# Side-chain swaps in an antibody Fv against an Arm DNA-binding domain

The target was a bacterial Arm DNA-binding domain-containing protein.

Target sequence: MPLADLAIRRAKPADKPQKLSDAGGLYLYVTVAGAKSWRWKYRFGGKEKVLALGLYPDVSLASARDARDDARRLLAQRGGPRASTRRPQRRPP

Starting Fv, with VH and VL each numbered sequentially: VH: QVQLVQSGAEVKKPGASVKVSCKAFGYTSKLDNIHWVRQAPGQGLEWVGWIIPWSGYTNYAQKFQGRVTMTRDTSISTAYMELSRLRSDDTAVYYCAREDFIEQPLDIWGQGTMVTVSS VL: DIQMTQSPSSVSASVGDRVTIACRASESIDDDLNWYQQRPGKAPQLLIYAASNLQSGVPSRFSGSGSGTDFTLTINSLQPEDFATYYCQQYYDDSYTFGGGTKLEIK

Structure prediction before any mutation:
Amino acid sequence: MPLADLAIRRAKPADKPQKLSDAGGLYLYVTVAGAKSWRWKYRFGGKEKVLALGLYPDVSLASARDARDDARRLLAQRGGPRASTRRPQRRPP
Amino acid sequence: QVQLVQSGAEVKKPGASVKVSCKAFGYTSKLDNIHWVRQAPGQGLEWVGWIIPWSGYTNYAQKFQGRVTMTRDTSISTAYMELSRLRSDDTAVYYCAREDFIEQPLDIWGQGTMVTVSS
Amino acid sequence: DIQMTQSPSSVSASVGDRVTIACRASESIDDDLNWYQQRPGKAPQLLIYAASNLQSGVPSRFSGSGSGTDFTLTINSLQPEDFATYYCQQYYDDSYTFGGGTKLEIK
Repeated sequence: MPLADLAIRRAKPADKPQKLSDAGGLYLYVTVAGAKSWRWKYRFGGKEKVLALGLYPDVSLASARDARDDARRLLAQRGGPRASTRRPQRRPP
Repeated sequence: QVQLVQSGAEVKKPGASVKVSCKAFGYTSKLDNIHWVRQAPGQGLEWVGWIIPWSGYTNYAQKFQGRVTMTRDTSISTAYMELSRLRSDDTAVYYCAREDFIEQPLDIWGQGTMVTVSS
Repeated sequence: DIQMTQSPSSVSASVGDRVTIACRASESIDDDLNWYQQRPGKAPQLLIYAASNLQSGVPSRFSGSGSGTDFTLTINSLQPEDFATYYCQQYYDDSYTFGGGTKLEIK
């Protein structure tokens, strides 16, 4: 379910860290201390990886979504674990 | 064909600050992180921290908390590291390095900047 | 912070020898381990990423293995250009800790 800005503002720290999922691998990670960190989960080479994007509110929901979309586009162009010599490949819209 | 070019050597007195720059050429991905790694003469590599250039978000090694500030100017593709309250044991070569955001190694390194702190 | 211990700190070997360098993490890092080569006066260069993947242009005599806490770099049939210092580096957490290095010297 996509996040709404109100849900992000109201998120409170709990005894354990929380993940507030948006879409396309983007989520807000709420620490026990209350920091709200944007993260992007993706798979590469059969392995799940996570990219830190920055802290809410310095990074807005809109900016985090833009960064996710850019990251997804770049990942699609890579085509493998170290494809430095591969040409970029187009993706269907 | 990404290249990182750092600012020139610095000589500083104890208590001063130093700011080292790292300019990227051929670098277009805003998602790659820039790391700073130092090496004292005859010693090993020591991670100082990283910055996410597009967001400005930083993460510093605990040893450097309170003394290091990493910034960037995305309009000129340049990252900066400033180290304050310098001591003689801060004498080192300071490298910047690019983290490939997909596989996350430090695959491109700058040439290094020698910072000498002496009385 | 995750601590990385390399052993040995130095090794003497001859051209043609097989050398193994060890790296141990203080806690499991899966395969999030890179190896770097540094020649005197030069910046480090990536050799191996994700424990076992050779960087483009690295000779096949280099290999990496391991997962969890115990990792090795193996050089089969040493060449004169392989005499350098080698570093492991974890990236499992945000701190990107390096090992202490292993200096490989010609015997």

All structures and binding outcomes were estimated computationally, and none was measured.

## CDR-H2 and the acidic residues of CDR-H3

The first design, VH Trp54Leu, was predicted to bind far less strongly than the starting Fv. The tryptophan had rested against target Leu53, Val59 and Ala67, whereas the leucine variant could not be placed reliably on the target. Leucine was probably too small to cover this nonpolar patch. The starting Fv remained the current lead.

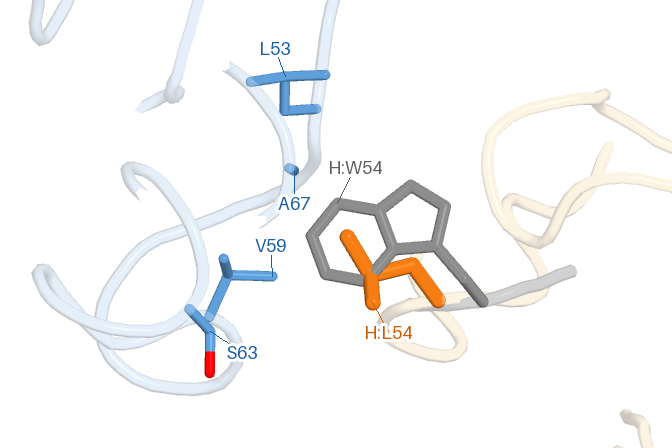
VH Trp54Leu, with the old side chain in gray, the new one in orange, and target Leu53, Val59, Ser63 and Ala67 in blue. In every panel, a dashed line is a polar contact in that particular model; the text goes by what most predictions agree on, which may be fewer bonds.

Introducing VH Asp100Tyr into CDR-H3 had essentially no effect on predicted binding. A salt bridge to target Arg78 gave way to a hydrogen bond with the target's Gly79 backbone and contacts with its Gly80 and Pro81. The Fv also shifted, so new interactions may have offset the losses. The swap was not kept.

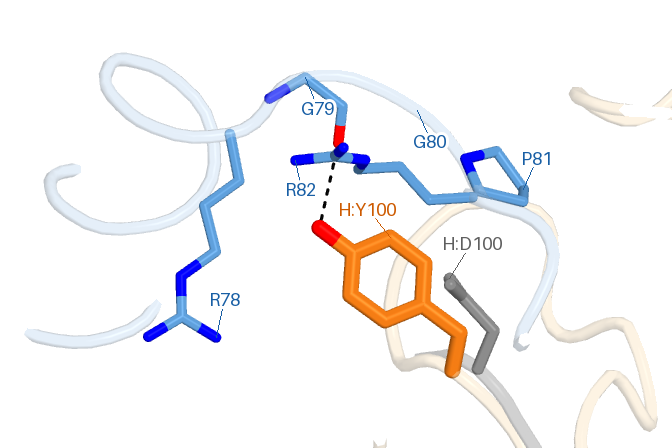
VH Asp100Tyr beside the target segment from Arg78 to Arg82.

The design with VH Glu103Met and VL Asp32Lys was a weaker predicted binder than the current lead. Methionine preserved contact with target Phe44, but the two acids' salt bridges, to target Arg82 and Lys47 respectively, disappeared as the pose shifted. Removing negative charge near these basic residues was a plausible cause, although neither swap was tested alone.

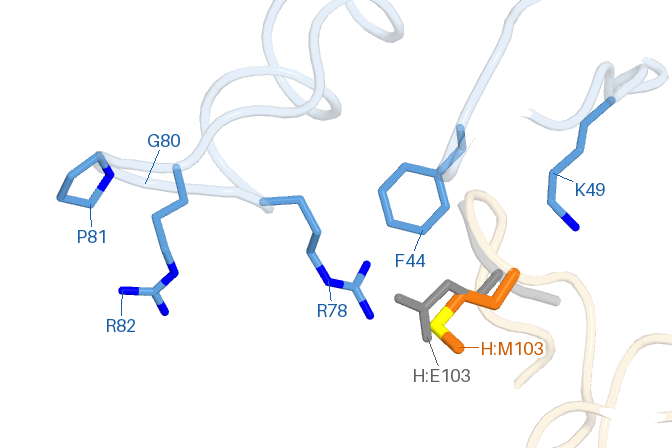
VH Glu103Met near target Phe44, Lys49, Arg78 and Arg82.

## CDR-H1 and CDR-H3 along the target helix

The variant combining VH Leu31Phe and VL Asp31Ala was computed to bind more strongly than the current lead. In CDR-H1, leucine had reached only target Ala71, while the broader ring also met target Leu51, Leu53, Ala67, Asp70 and Leu74, spanning strand and helix. The VL swap gave up a salt bridge to target Lys47. Elsewhere, VH Tyr57 gained contact with target Leu53, and VL Asp94 paired with target Arg39. Fuller nonpolar packing offered one explanation, but this comparison could not divide the credit. Both swaps were carried forward.

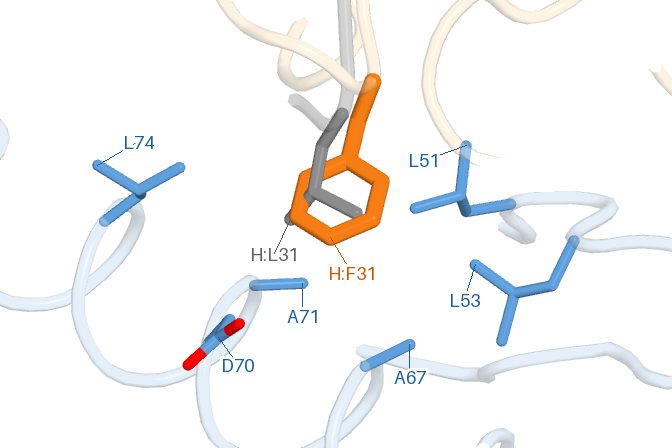
VH Leu31Phe among target Leu51, Leu53, Ala67, Asp70, Ala71 and Leu74.

When introduced together, VH Asp100Leu and VL Ala31Ile severely impaired predicted binding. Leucine could not maintain the salt bridge to target Arg78, and isoleucine, like alanine, only grazed target Lys47. VL Asp30 gained a bridge to that lysine, but the backbone hydrogen bond from VH Phe101 to target Tyr42 was lost, as were the recently gained VH Tyr57 and VL Asp94 contacts. Since tyrosine had been tolerated at VH position 100, the missing bridge to target Arg78 was probably not the whole explanation.

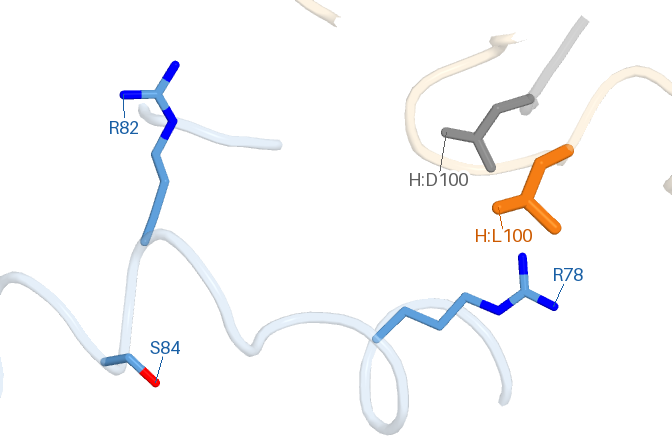
VH Asp100Leu near target Arg78, Arg82 and Ser84.

The design with VH Tyr27Asn and VH Asp100Trp was a far weaker predicted binder than the current lead. Asparagine lost the tyrosine's slight contact with target Leu74, and tryptophan lay against target Arg78 without balancing its charge. VH Trp54, VH Tyr57 and VL Asp94 also lost contacts, suggesting a wider disturbance that could not be assigned to either swap.

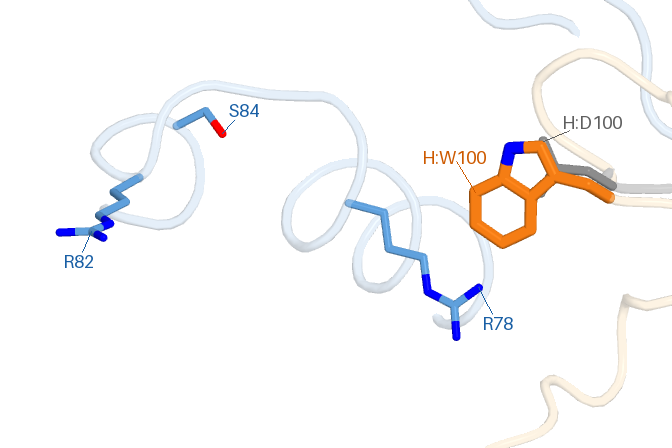
VH Asp100Trp near target Arg78, Arg82 and Ser84.

The single reversion VH Phe31Leu was predicted to bind less strongly than the current lead. The side chain again reached only target Ala71, and the contacts of VH Trp54 with target Ser63, VH Tyr57 with target Leu53 and VL Asp94 with target Arg39 disappeared. Because VL Ala31 stayed in place, this design isolated the benefit of phenylalanine, which appeared both to fill space and to help seat neighboring loops.

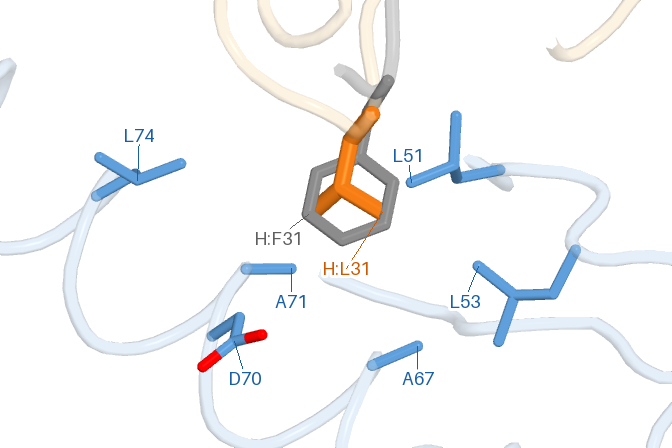
VH Phe31Leu facing target Leu51, Leu53 and the helix around Ala71.

Combining VH Phe31Leu with VH Glu103Trp greatly impaired modelled binding, and no dependable arrangement of the complex emerged. In the current lead, VH Glu103 touched target Phe44 and formed a salt bridge with target Arg78. A bulky, neutral replacement probably compounded the loss of the CDR-H1 ring.

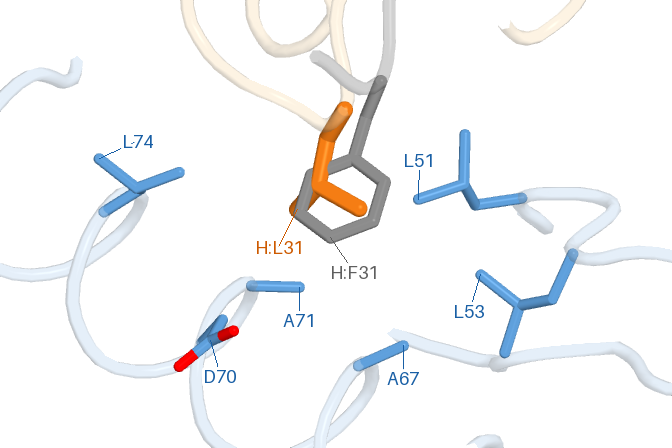
VH Phe31Leu with target Leu51, Leu53, Ala67, Asp70, Ala71 and Leu74.

## Loops facing the target strands

The design with VH Gln104Arg was a stronger predicted binder than the current lead. Glutamine and arginine both hydrogen-bonded to the backbone of target Val50, so the contacts did not explain the gain. This CDR-H3 swap was carried forward.

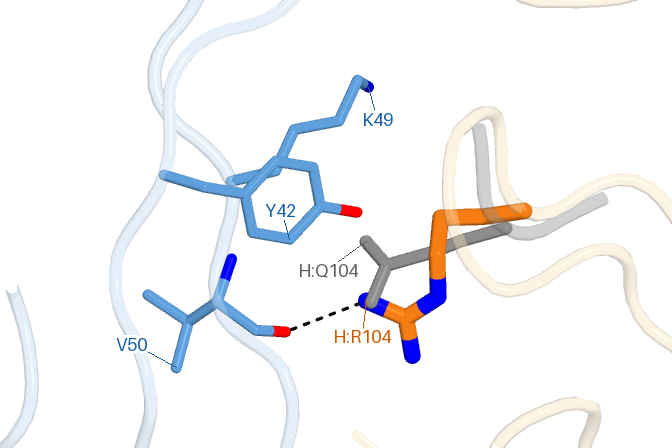
VH Gln104Arg beside target Tyr42, Lys49 and Val50.

The VL Ala31Asp variant was computed to bind less strongly than the current lead. Aspartate restored its salt bridge to target Lys47, and VL Asp32 gained one to target Lys49. However, VH Trp54 lost target Ser63 and VH Tyr57 lost target Leu53. Charged groups must shed water to pair, and the new bridges may not have repaid that cost and the lost packing.

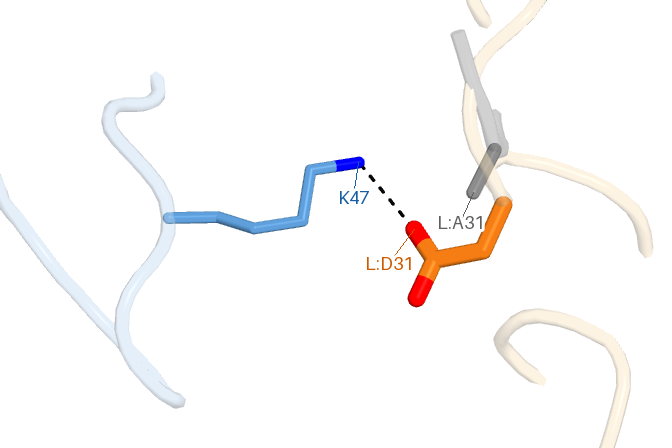
VL Ala31Asp beside target Lys47.

Introducing VH Ile52Leu and VH Pro105Lys improved predicted binding. Leucine in CDR-H2 met target Leu53 as isoleucine had, while neither proline nor lysine in CDR-H3 made lasting contact with the target. The contacts therefore revealed neither the cause nor which swap mattered. Both joined the current lead.

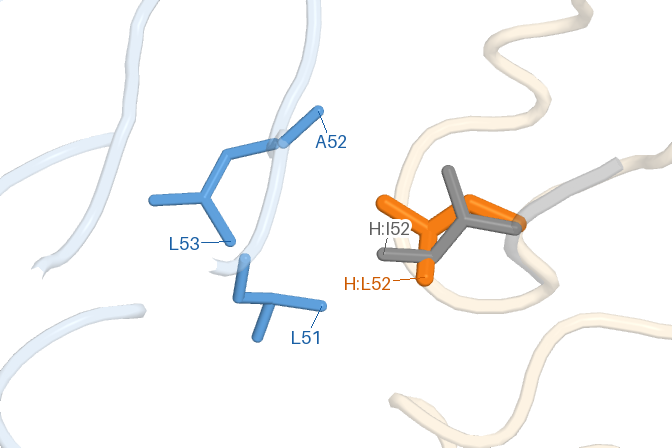
VH Ile52Leu beside target Leu51, Ala52 and Leu53.

## The nonpolar patch and its charged rim

The design with VH Phe31Leu and VH Trp54Leu was a far weaker predicted binder than the current lead. The rings had covered the surface around target Leu53, but the leucines reached only target Ala71 and Ala67, respectively. A new contact between VH Arg104 and target Leu51 evidently did not compensate. Nonpolar character alone seemed insufficient without the breadth of the rings.

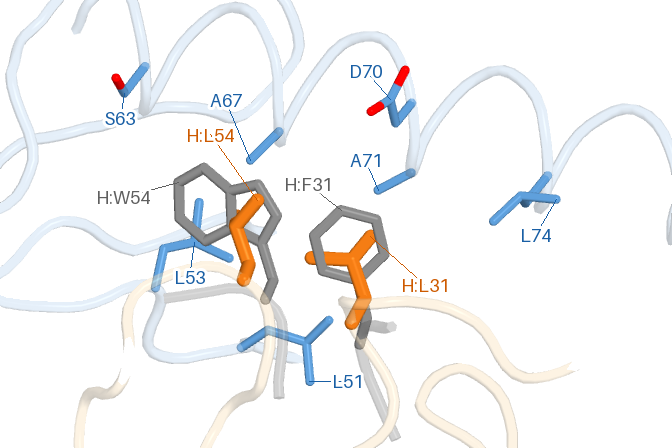
VH Phe31Leu and VH Trp54Leu facing target Leu51, Leu53, Ser63, Ala67 and Ala71.

The variant carrying VH Phe31Glu and VL Tyr91Gln was predicted to bind far less strongly than the current lead. Glutamate still touched target Leu51 and Ala71, but brought negative charge onto a largely nonpolar surface and close to target Asp70. Glutamine in CDR-L3 lost a glancing contact with target Lys49. Repulsion and poorer packing were likely contributors, although the swaps were not separated.

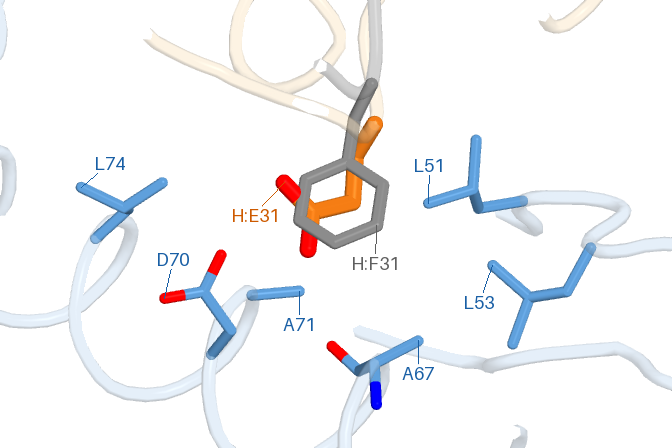
VH Phe31Glu among target Leu51, Leu53, Ala67, Asp70, Ala71 and Leu74.

Together, VH Leu52Asp and VH Glu103Tyr sharply impaired computed binding, leaving no trustworthy model of the complex. The original residues had touched target Leu53 and Phe44, respectively, with the glutamate also bridging to target Arg78. Placing a charge beside the nonpolar patch, removing one at the rim, or both could have been responsible.

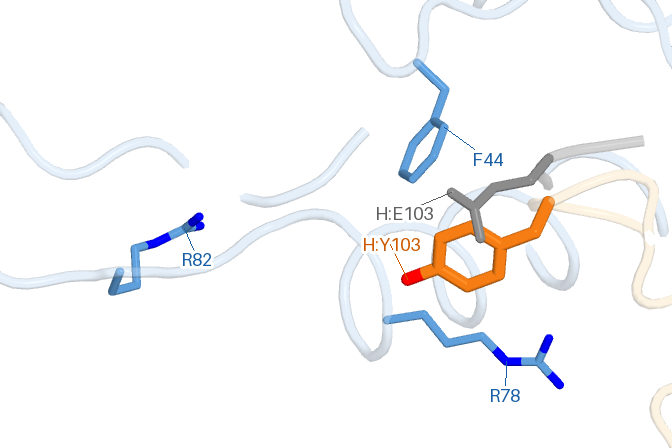
VH Glu103Tyr near target Phe44, Arg78 and Arg82.

The design with VL Ala31Asp, now alongside VH Leu52 and VH Lys105, was comparable to the current lead in predicted binding. Aspartate only brushed target Lys47 and Lys49. VL Asp32 again paired with target Lys49 and VH Tyr57 again lost target Leu53, but VH Trp54 kept its contacts. The swap's effect apparently depended on the surrounding sequence, and it was not kept.

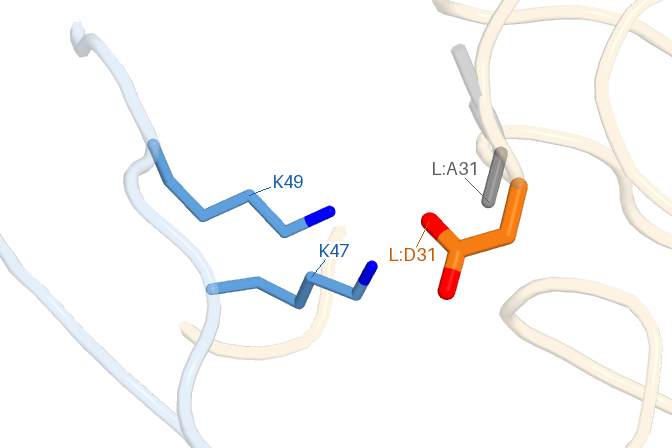
VL Ala31Asp near target Lys47 and Lys49.

## The complete interface

The best design carried VH Leu31Phe, Ile52Leu, Gln104Arg and Pro105Lys, together with VL Asp31Ala. It was predicted to bind far more strongly than the starting Fv, through a confidently modelled interface.

Final sequence: VH: QVQLVQSGAEVKKPGASVKVSCKAFGYTSKFDNIHWVRQAPGQGLEWVGWILPWSGYTNYAQKFQGRVTMTRDTSISTAYMELSRLRSDDTAVYYCAREDFIERKLDIWGQGTMVTVSS VL: DIQMTQSPSSVSASVGDRVTIACRASESIDADLNWYQQRPGKAPQLLIYAASNLQSGVPSRFSGSGSGTDFTLTINSLQPEDFATYYCQQYYDDSYTFGGGTKLEIK

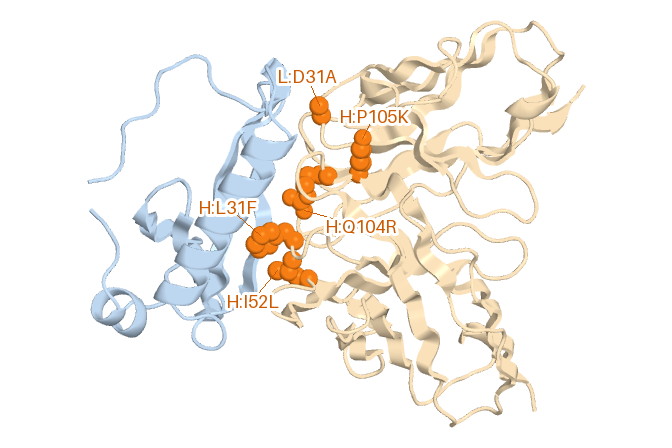
The final complex, with the target in pale blue, the Fv in pale orange, and side chains that differ from the start as orange spheres.

The predictions favored broad aromatic side chains at VH positions 31 and 54, covering the nonpolar surface between target Leu53 and the adjacent helix. Nonpolar VH Leu52, aromatic VH Tyr57 and hydrogen-bonding VH Ser55 completed that region. In CDR-H3, VH Phe101 and Ile102, which were never varied, supplied nonpolar packing and backbone hydrogen bonds to target Tyr42, and arginine was preferred to glutamine at VH position 104.

Complementary charges lined the rim: VH Lys30 with target Asp70, VH Asp100 and Glu103 with target Arg78, and VL Asp94 with target Arg39. Extra salt bridges did not guarantee a predicted gain, since alanine matched or surpassed aspartate at VL position 31. The predictions disfavored designs that shrank the rings at VH position 31 or 54, put acids against the nonpolar patch, or replaced VH Glu103, although the last two changes were seen only in paired swaps.